Student: How does a nanobody grip a site where greasy side chains sit among charged ones and exposed strand backbone? The target is annotated as 1-(5-phosphoribosyl)-5-((5-phosphoribosylamino)methylideneamino)imidazole-4-carboxamide isomerase, from Gammaproteobacteria.

Target: MTLPEKLNIHKRSSELELVYPNNYSVRLSAEYLRVFSPSAEVQGHAQGKDILQYGKRNVQFLDIEPQGNYAIKINFSDGHDTGIYSWDYLYELATEYEKNWANYLERLSREKKSRTPLFIDAVTD

Starting nanobody: QLQLVESGGGLVQAGGSMRLSCAASRNIFLYTMGWHRQAPGKQRELVAKIFIASTGYADSVKGRFTISRDNTKNTVYLQMNSLKVEDTAVYYCAADMGDDDWDYWGQGTQVTVSS

The predicted pose of the binder on its target:
Amino acid sequence: MTLPEKLNIHKRSSELELVYPNNYSVRLSAEYLRVFSPSAEVQGHAQGKDILQYGKRNVQFLDIEPQGNYAIKINFSDGHDTGIYSWDYLYELATEYEKNWANYLERLSREKKSRTPLFIDAVTD
Amino acid sequence: QLQLVESGGGLVQAGGSMRLSCAASRNIFLYTMGWHRQAPGKQRELVAKIFIASTGYADSVKGRFTISRDNTKNTVYLQMNSLKVEDTAVYYCAADMGDDDWDYWGQGTQVTVSS
């Protein structure tokens, strides 16, 4: 189990900062954590069956709670509250950030989706 | 806001022991909790810190001081053994989880070690 030495929540930027041994520190945005949520609603019930999350650019943390000694539960501003992030999964997300984010952006492009929340212009006129 | 209240300070003879307590007003599990001290005319220094199971100590107190926490009471402790006159200081409890280091501080408790 790869446990951080310190956890910081940056409220204005909605980032979770994880500080690890040997001066390894990363900031993970609420959007990144939301779109890679380990929840079955995102990952599906079978490997390779994950559900593309989009329109999450403005998602923020509502609450971050301990889940025993092995994980945290994150409640997001879009109502997603089923993601339980083990310390090992957080470490994976931290170390794989560049690859995961690049792959996510590429998938958004291929599927004609956007990070920007969908809104109905005809309604706001 | 998180409020921190220290207790347990006082006068003790060199070689003695003392336990400091820091009561928090809310759940502190995801905070890094720390004990700092400031001797007269010196800079405040971090003495011990704890995050979950990860602990750290200043070299000057390793093997003599132990930081611990009681999650059910939202309380952090500093057990100080083999006290030296050089340990005389005001001891402060602090908590850190925000944008800046050590966002919350108690008022401090005096520890005086006499020879």

Tutor: It has to match both shape and polarity. Numbering each chain sequentially, without an antibody scheme, the binder lays F29 and L30 of CDR1 and F51 and I52 of CDR2 against largely nonpolar surface, while CDR3 adds hydrogen bonds and salt bridges. All structures and binding changes here are computed predictions, not observations.

Student: With that as the parent sequence, what does L30F+D99R do in the first round?

Tutor: It scores far below the parent sequence, with no reliable binding mode. Binder L30 normally nestles among target I64, E65, P66, I72 and W87, while D99 hydrogen-bonds to target H10 and pairs with R12. A ring may crowd the first site and arginine may repel R12, but the effects cannot be separated.

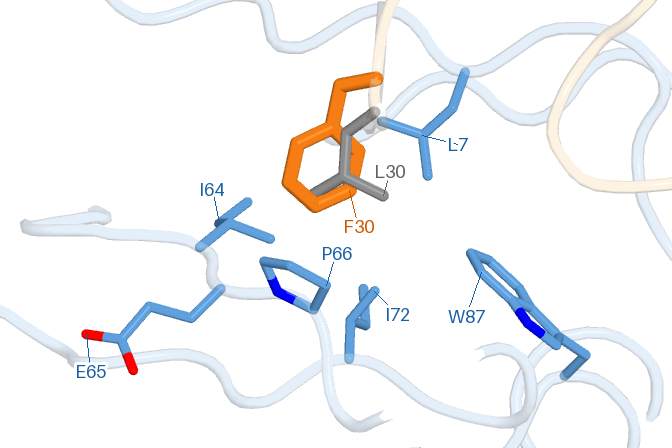
L30F beside target I64, P66, I72 and W87, with the old side chain gray, the new one orange and target residues blue. In every panel, a dashed line is a polar contact in that particular model; only those that persist from model to model count as bonds in the text.

Student: What about M97F+G98Y in CDR3?

Tutor: It is predicted to bind much worse. Binder M97 lies against target L7 and I9, with a backbone hydrogen bond to I9, and G98 skims that strand. The variant has no dependable placement, perhaps because two rings cannot fit so close to the strand.

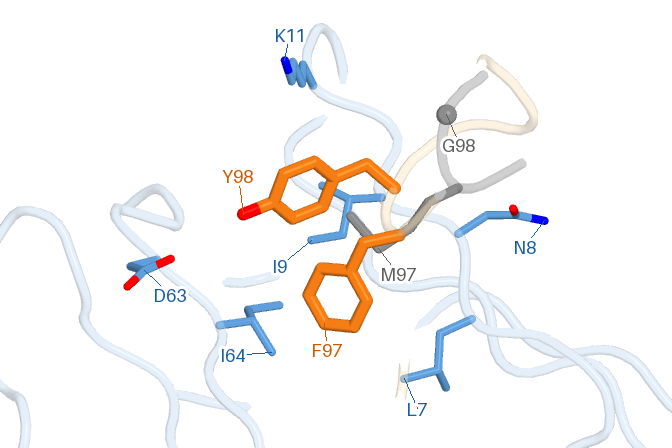
M97F+G98Y near target L7, N8, I9 and K11.

Student: And D96E+M97Q?

Tutor: That pair is far inferior by the score, and its position is uncertain. Lengthening binder D96 could disturb its salt bridge to target K6, while glutamine offers target L7 and I9 a more polar neighbor than methionine.

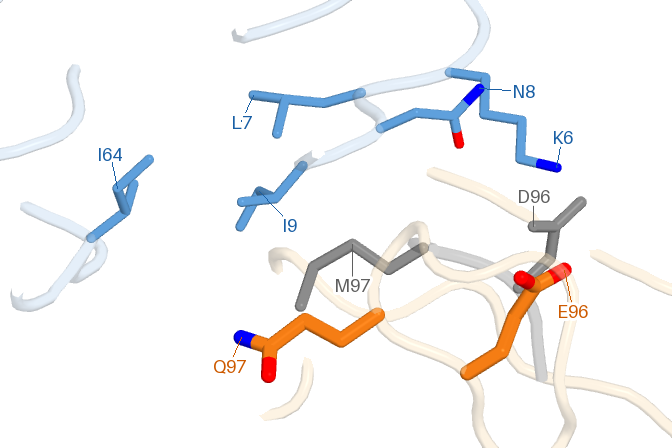
D96E+M97Q with target K6, L7 and I9.

Student: How does F51Y+G98Q fare?

Tutor: It is predicted to impair binding severely, and no convincing complex emerges. Binder F51 spans target P4, E5, K6 and L7. An added hydroxyl might be costly to bury there, or the loss of glycine might strain CDR3.

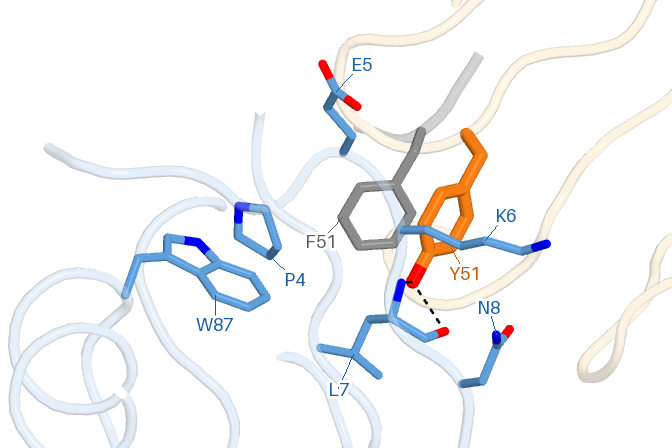
F51Y against target P4, E5, K6 and L7.

Student: What does M97Q do alone?

Tutor: It scores far below the parent sequence. With no trustworthy structure, I can only infer that this version of the binder depends on methionine's packing against target L7 and I9.

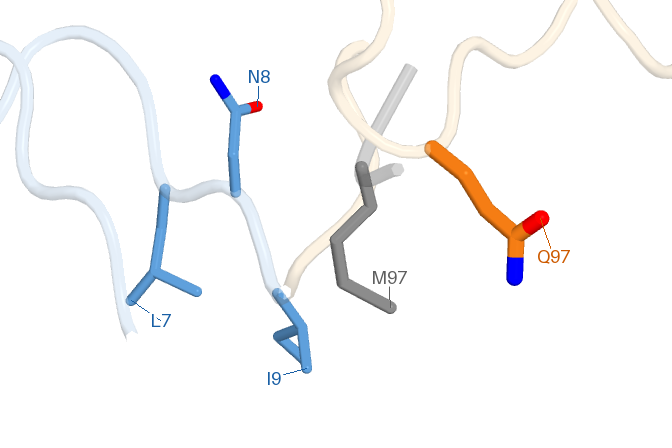
M97Q beside target L7, N8 and I9.

Student: What happens with A53E in CDR2?

Tutor: It is predicted to bind better and becomes the parent sequence. Alanine and glutamate both merely graze target L3, so the contacts do not explain the gain.

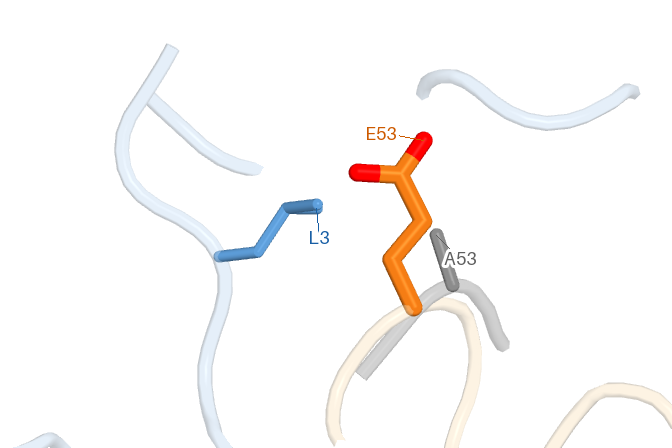
A53E near target L3.

Student: And L30G+T32V on that background?

Tutor: The pair scores far below it and cannot be placed with confidence. Glycine removes the whole side chain that reaches target I72 and W87, whereas binder T32 only brushes target E5 and K6. Losing leucine is the likelier cause, though it is not isolated.

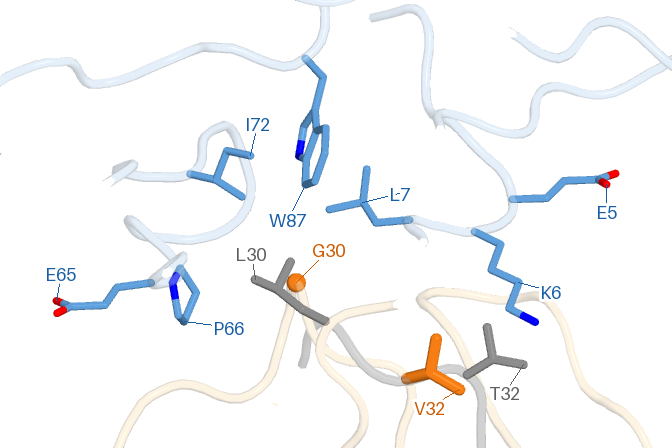
L30G+T32V with target E5, K6, P66, I72 and W87.

Student: What comes of E53D+D99A?

Tutor: It is predicted to bind worse. The shorter D53 has no lasting target contact, and A99 still touches target H10 but loses the hydrogen bond. Either loss could matter.

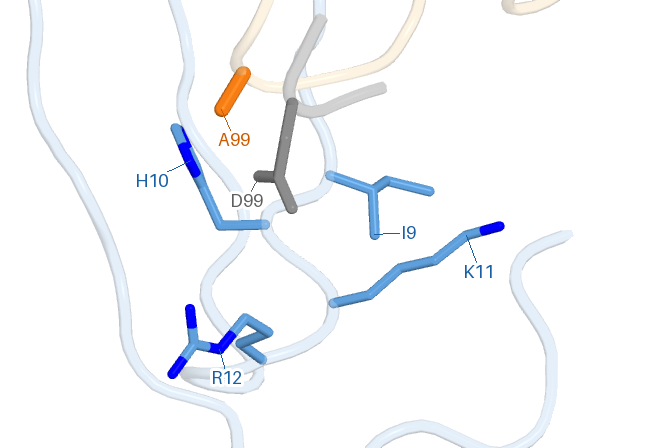
D99A near target H10 and R12.

Student: How about I52F+D99Q?

Tutor: By the score it is greatly inferior, with no credible docking. Binder I52 rests on target L3 and W87, where phenylalanine may be too bulky. Glutamine also removes the negative charge beside target H10.

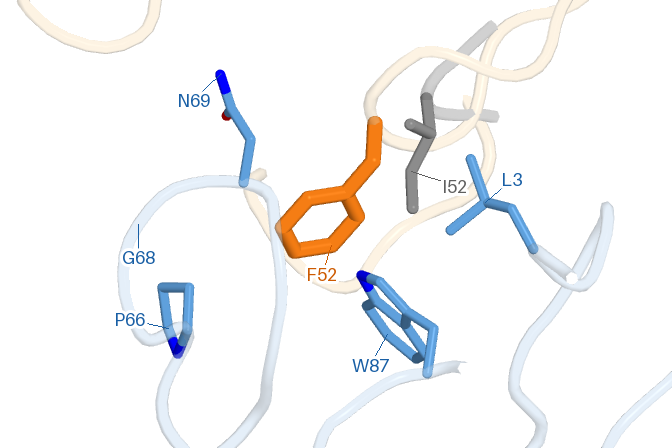
I52F beside target L3 and W87.

Student: What does the isomer swap L30I do?

Tutor: It is predicted to impair binding sharply, leaving the complex unresolved. Isoleucine is just as greasy but branches nearer the backbone, which suggests that the hollow around target I64, P66, I72 and W87 selects for shape.

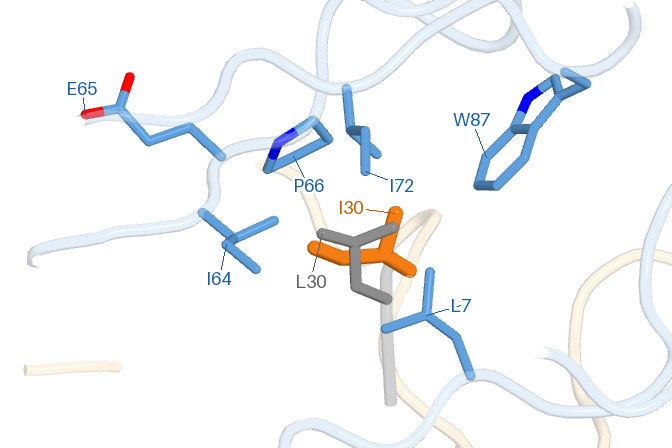
L30I among target I64, P66, I72 and W87.

Student: And F29I+I52L?

Tutor: This scores above the parent sequence, and both changes are carried forward with E53. Binder I29 keeps phenylalanine's contacts with target P66 and N69. L52 keeps target W87 and trades L3 for P4. Leucine's branching may fit that surface better, but either change could supply the gain.

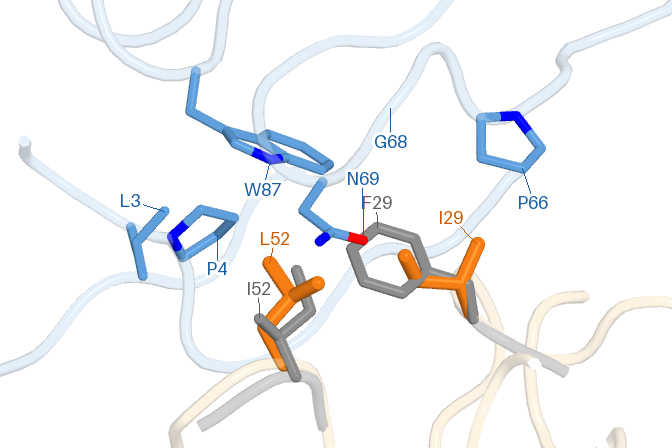
F29I+I52L with target L3, P4, P66, N69 and W87.

Student: What about D99E?

Tutor: It scores about level, so the parent sequence stays. Glutamate retains the packing and hydrogen bond with target H10 but lacks the salt bridge to R12, hinting that this bridge contributes little.

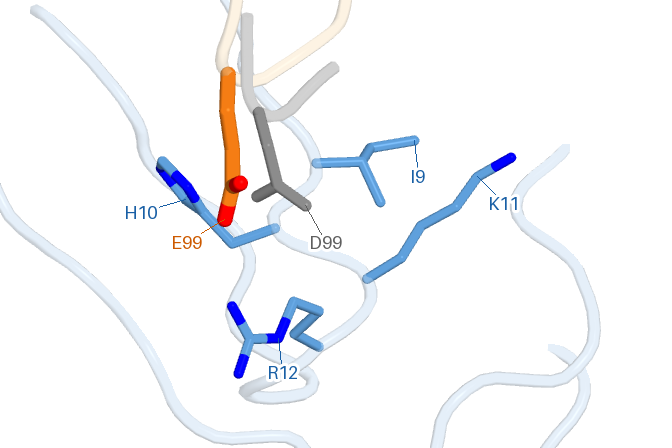
D99E beside target H10 and R12.

Student: How does the round with E53R+G98N go?

Tutor: The variant is predicted to bind worse. Arginine leans on target L3, as E53 now does, and N98 adds only a glancing touch on target K11 to those on N8 and I9. Charge reversal or lost glycine flexibility could be responsible; the contacts do not say.

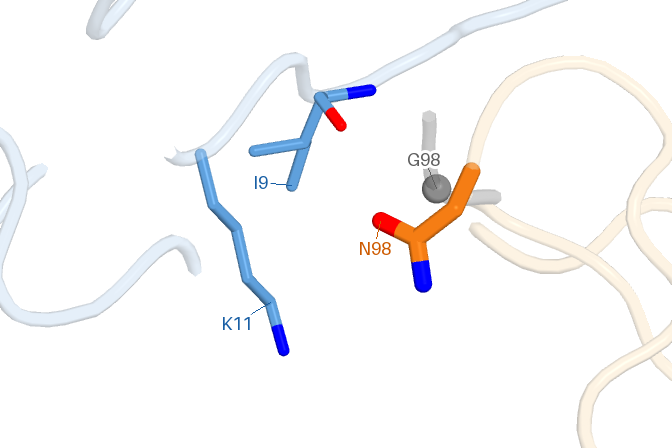
G98N near target I9 and K11.

Student: And L30V+D99Y?

Tutor: It scores far below the parent sequence. Valine reaches only target L7 and P66, giving up I64, E65, I72 and W87, and binder M97 loses target L7. Y99 loses the salt bridge but hydrogen-bonds to target N8, H10 and E17, and binder N27 gains target P66. Those additions apparently cannot replace a filled hollow.

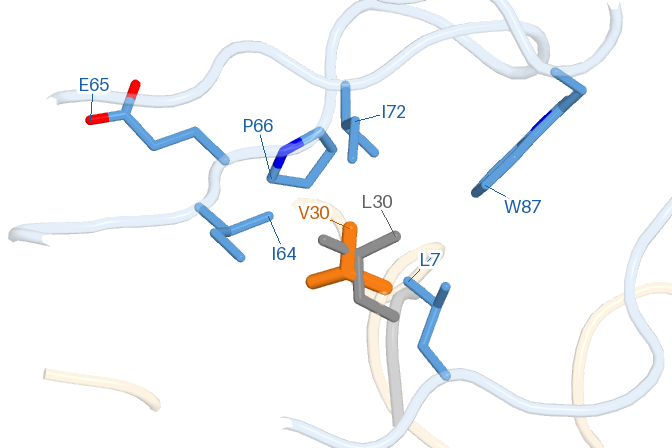
L30V with target L7, P66, I72 and W87.

Student: What does N27T+F51V do?

Tutor: It is far inferior by the score, without a reliable bound structure. Binder N27 hardly meets target P66, so I suspect valine, which is probably too small to cover target P4 through L7 as the ring does.

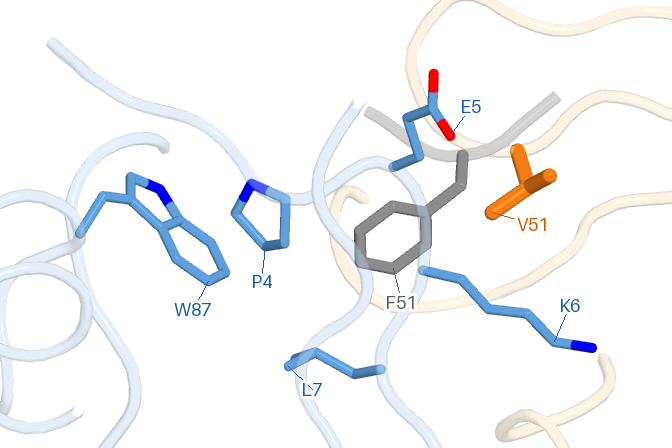
F51V against target P4, E5, K6 and L7.

Student: How about I29W+F51K?

Tutor: It is predicted to bind much worse, and the binder shifts. K51 only grazes target L7 and N8, abandoning the ring's packing. W29 keeps target P66, trades N69 for W87 and hydrogen-bonds to the G68 backbone, while binder R26 gains salt bridges to target D63 and E65. But binder L30 loses target E65, I72 and W87, so the new contacts seem to come at the central packing's expense.

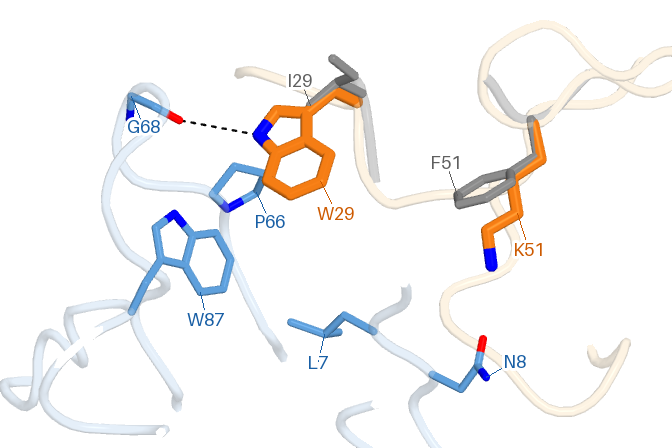
I29W+F51K near target L7, N8, P66, G68 and W87, with the old binder laid onto the new pose.

Student: And G98M by itself?

Tutor: It scores below the parent sequence. Methionine gains packing against target K11, where glycine only skims N8 and I9. The loop may need glycine's backbone freedom more than an extra contact.

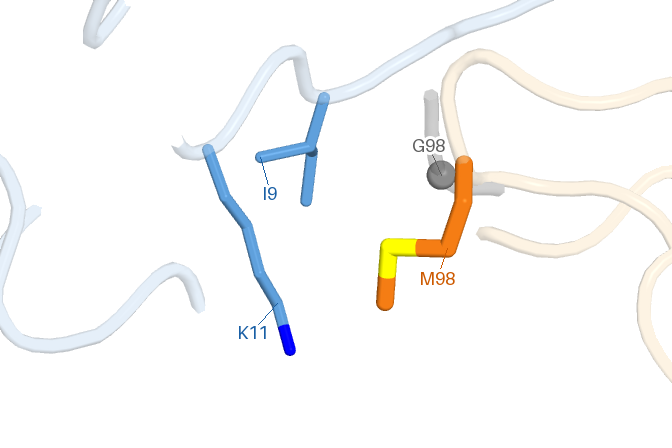
G98M beside target I9 and K11.

Student: What happens with M97Q+D99E?

Tutor: It is predicted to improve binding, and both changes are kept. Q97 loses target L7 but preserves the packing and backbone hydrogen bond with I9; E99 holds target H10 without the R12 bridge. These contacts do not explain the gain. M97Q alone scores far below the starting sequence and D99E alone is neutral, so glutamine's effect seems to depend on E99, the changes already carried forward, or both.

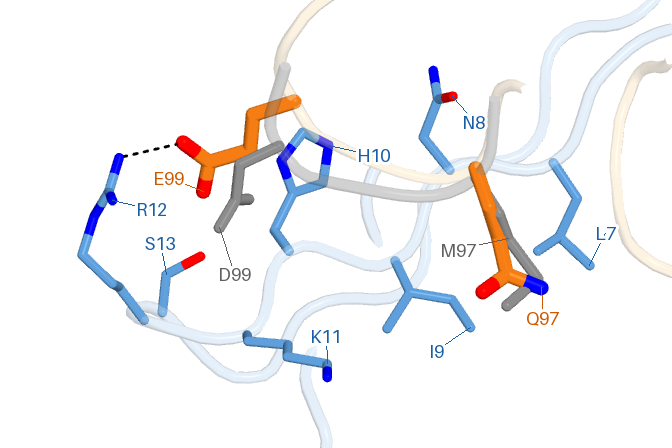
M97Q+D99E with target L7, I9, H10 and R12.

Student: Which design is best overall?

Tutor: The one carrying F29I+I52L+A53E+M97Q+D99E, which scores far above the start and has a confidently predicted interface.

Its sequence: QLQLVESGGGLVQAGGSMRLSCAASRNIILYTMGWHRQAPGKQRELVAKIFLESTGYADSVKGRFTISRDNTKNTVYLQMNSLKVEDTAVYYCAADQGEDDWDYWGQGTQVTVSS

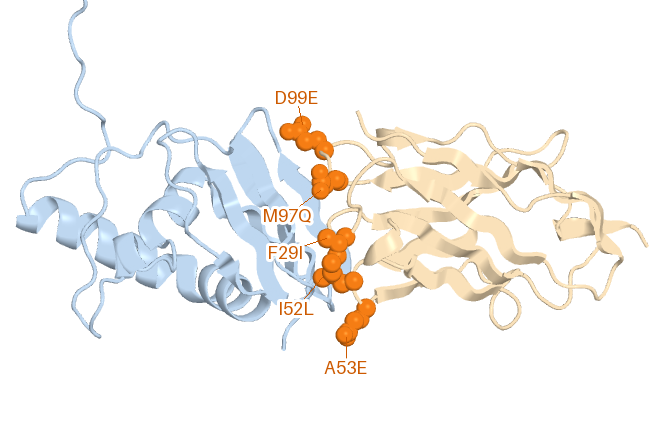
The whole final complex, with the target pale blue, the binder pale orange and side chains that differ from the start as orange spheres.

Student: So what does this target want from a binder?

Tutor: The predictions favor a closely fitted nonpolar center: leucine at binder position 30 among target I64, P66, I72 and W87, and phenylalanine at 51 across target P4 through L7. Beside these they favor the aliphatic pair I29 and L52, on target P66 and W87 respectively, and glutamate at 53 by target L3.

In CDR3, the favored design keeps D96 paired with target K6, a backbone hydrogen bond from 97 to target I9, glycine at 98, and an acid at 99 hydrogen-bonding to target H10. Whether methionine or glutamine suits 97 depends on the rest of the sequence.

The predictions argue against reshaping L30 or adding a side chain at 98, and against replacing F51, though that evidence comes only from paired changes. Extra contacts at the rim do not appear to repay lost packing at the center.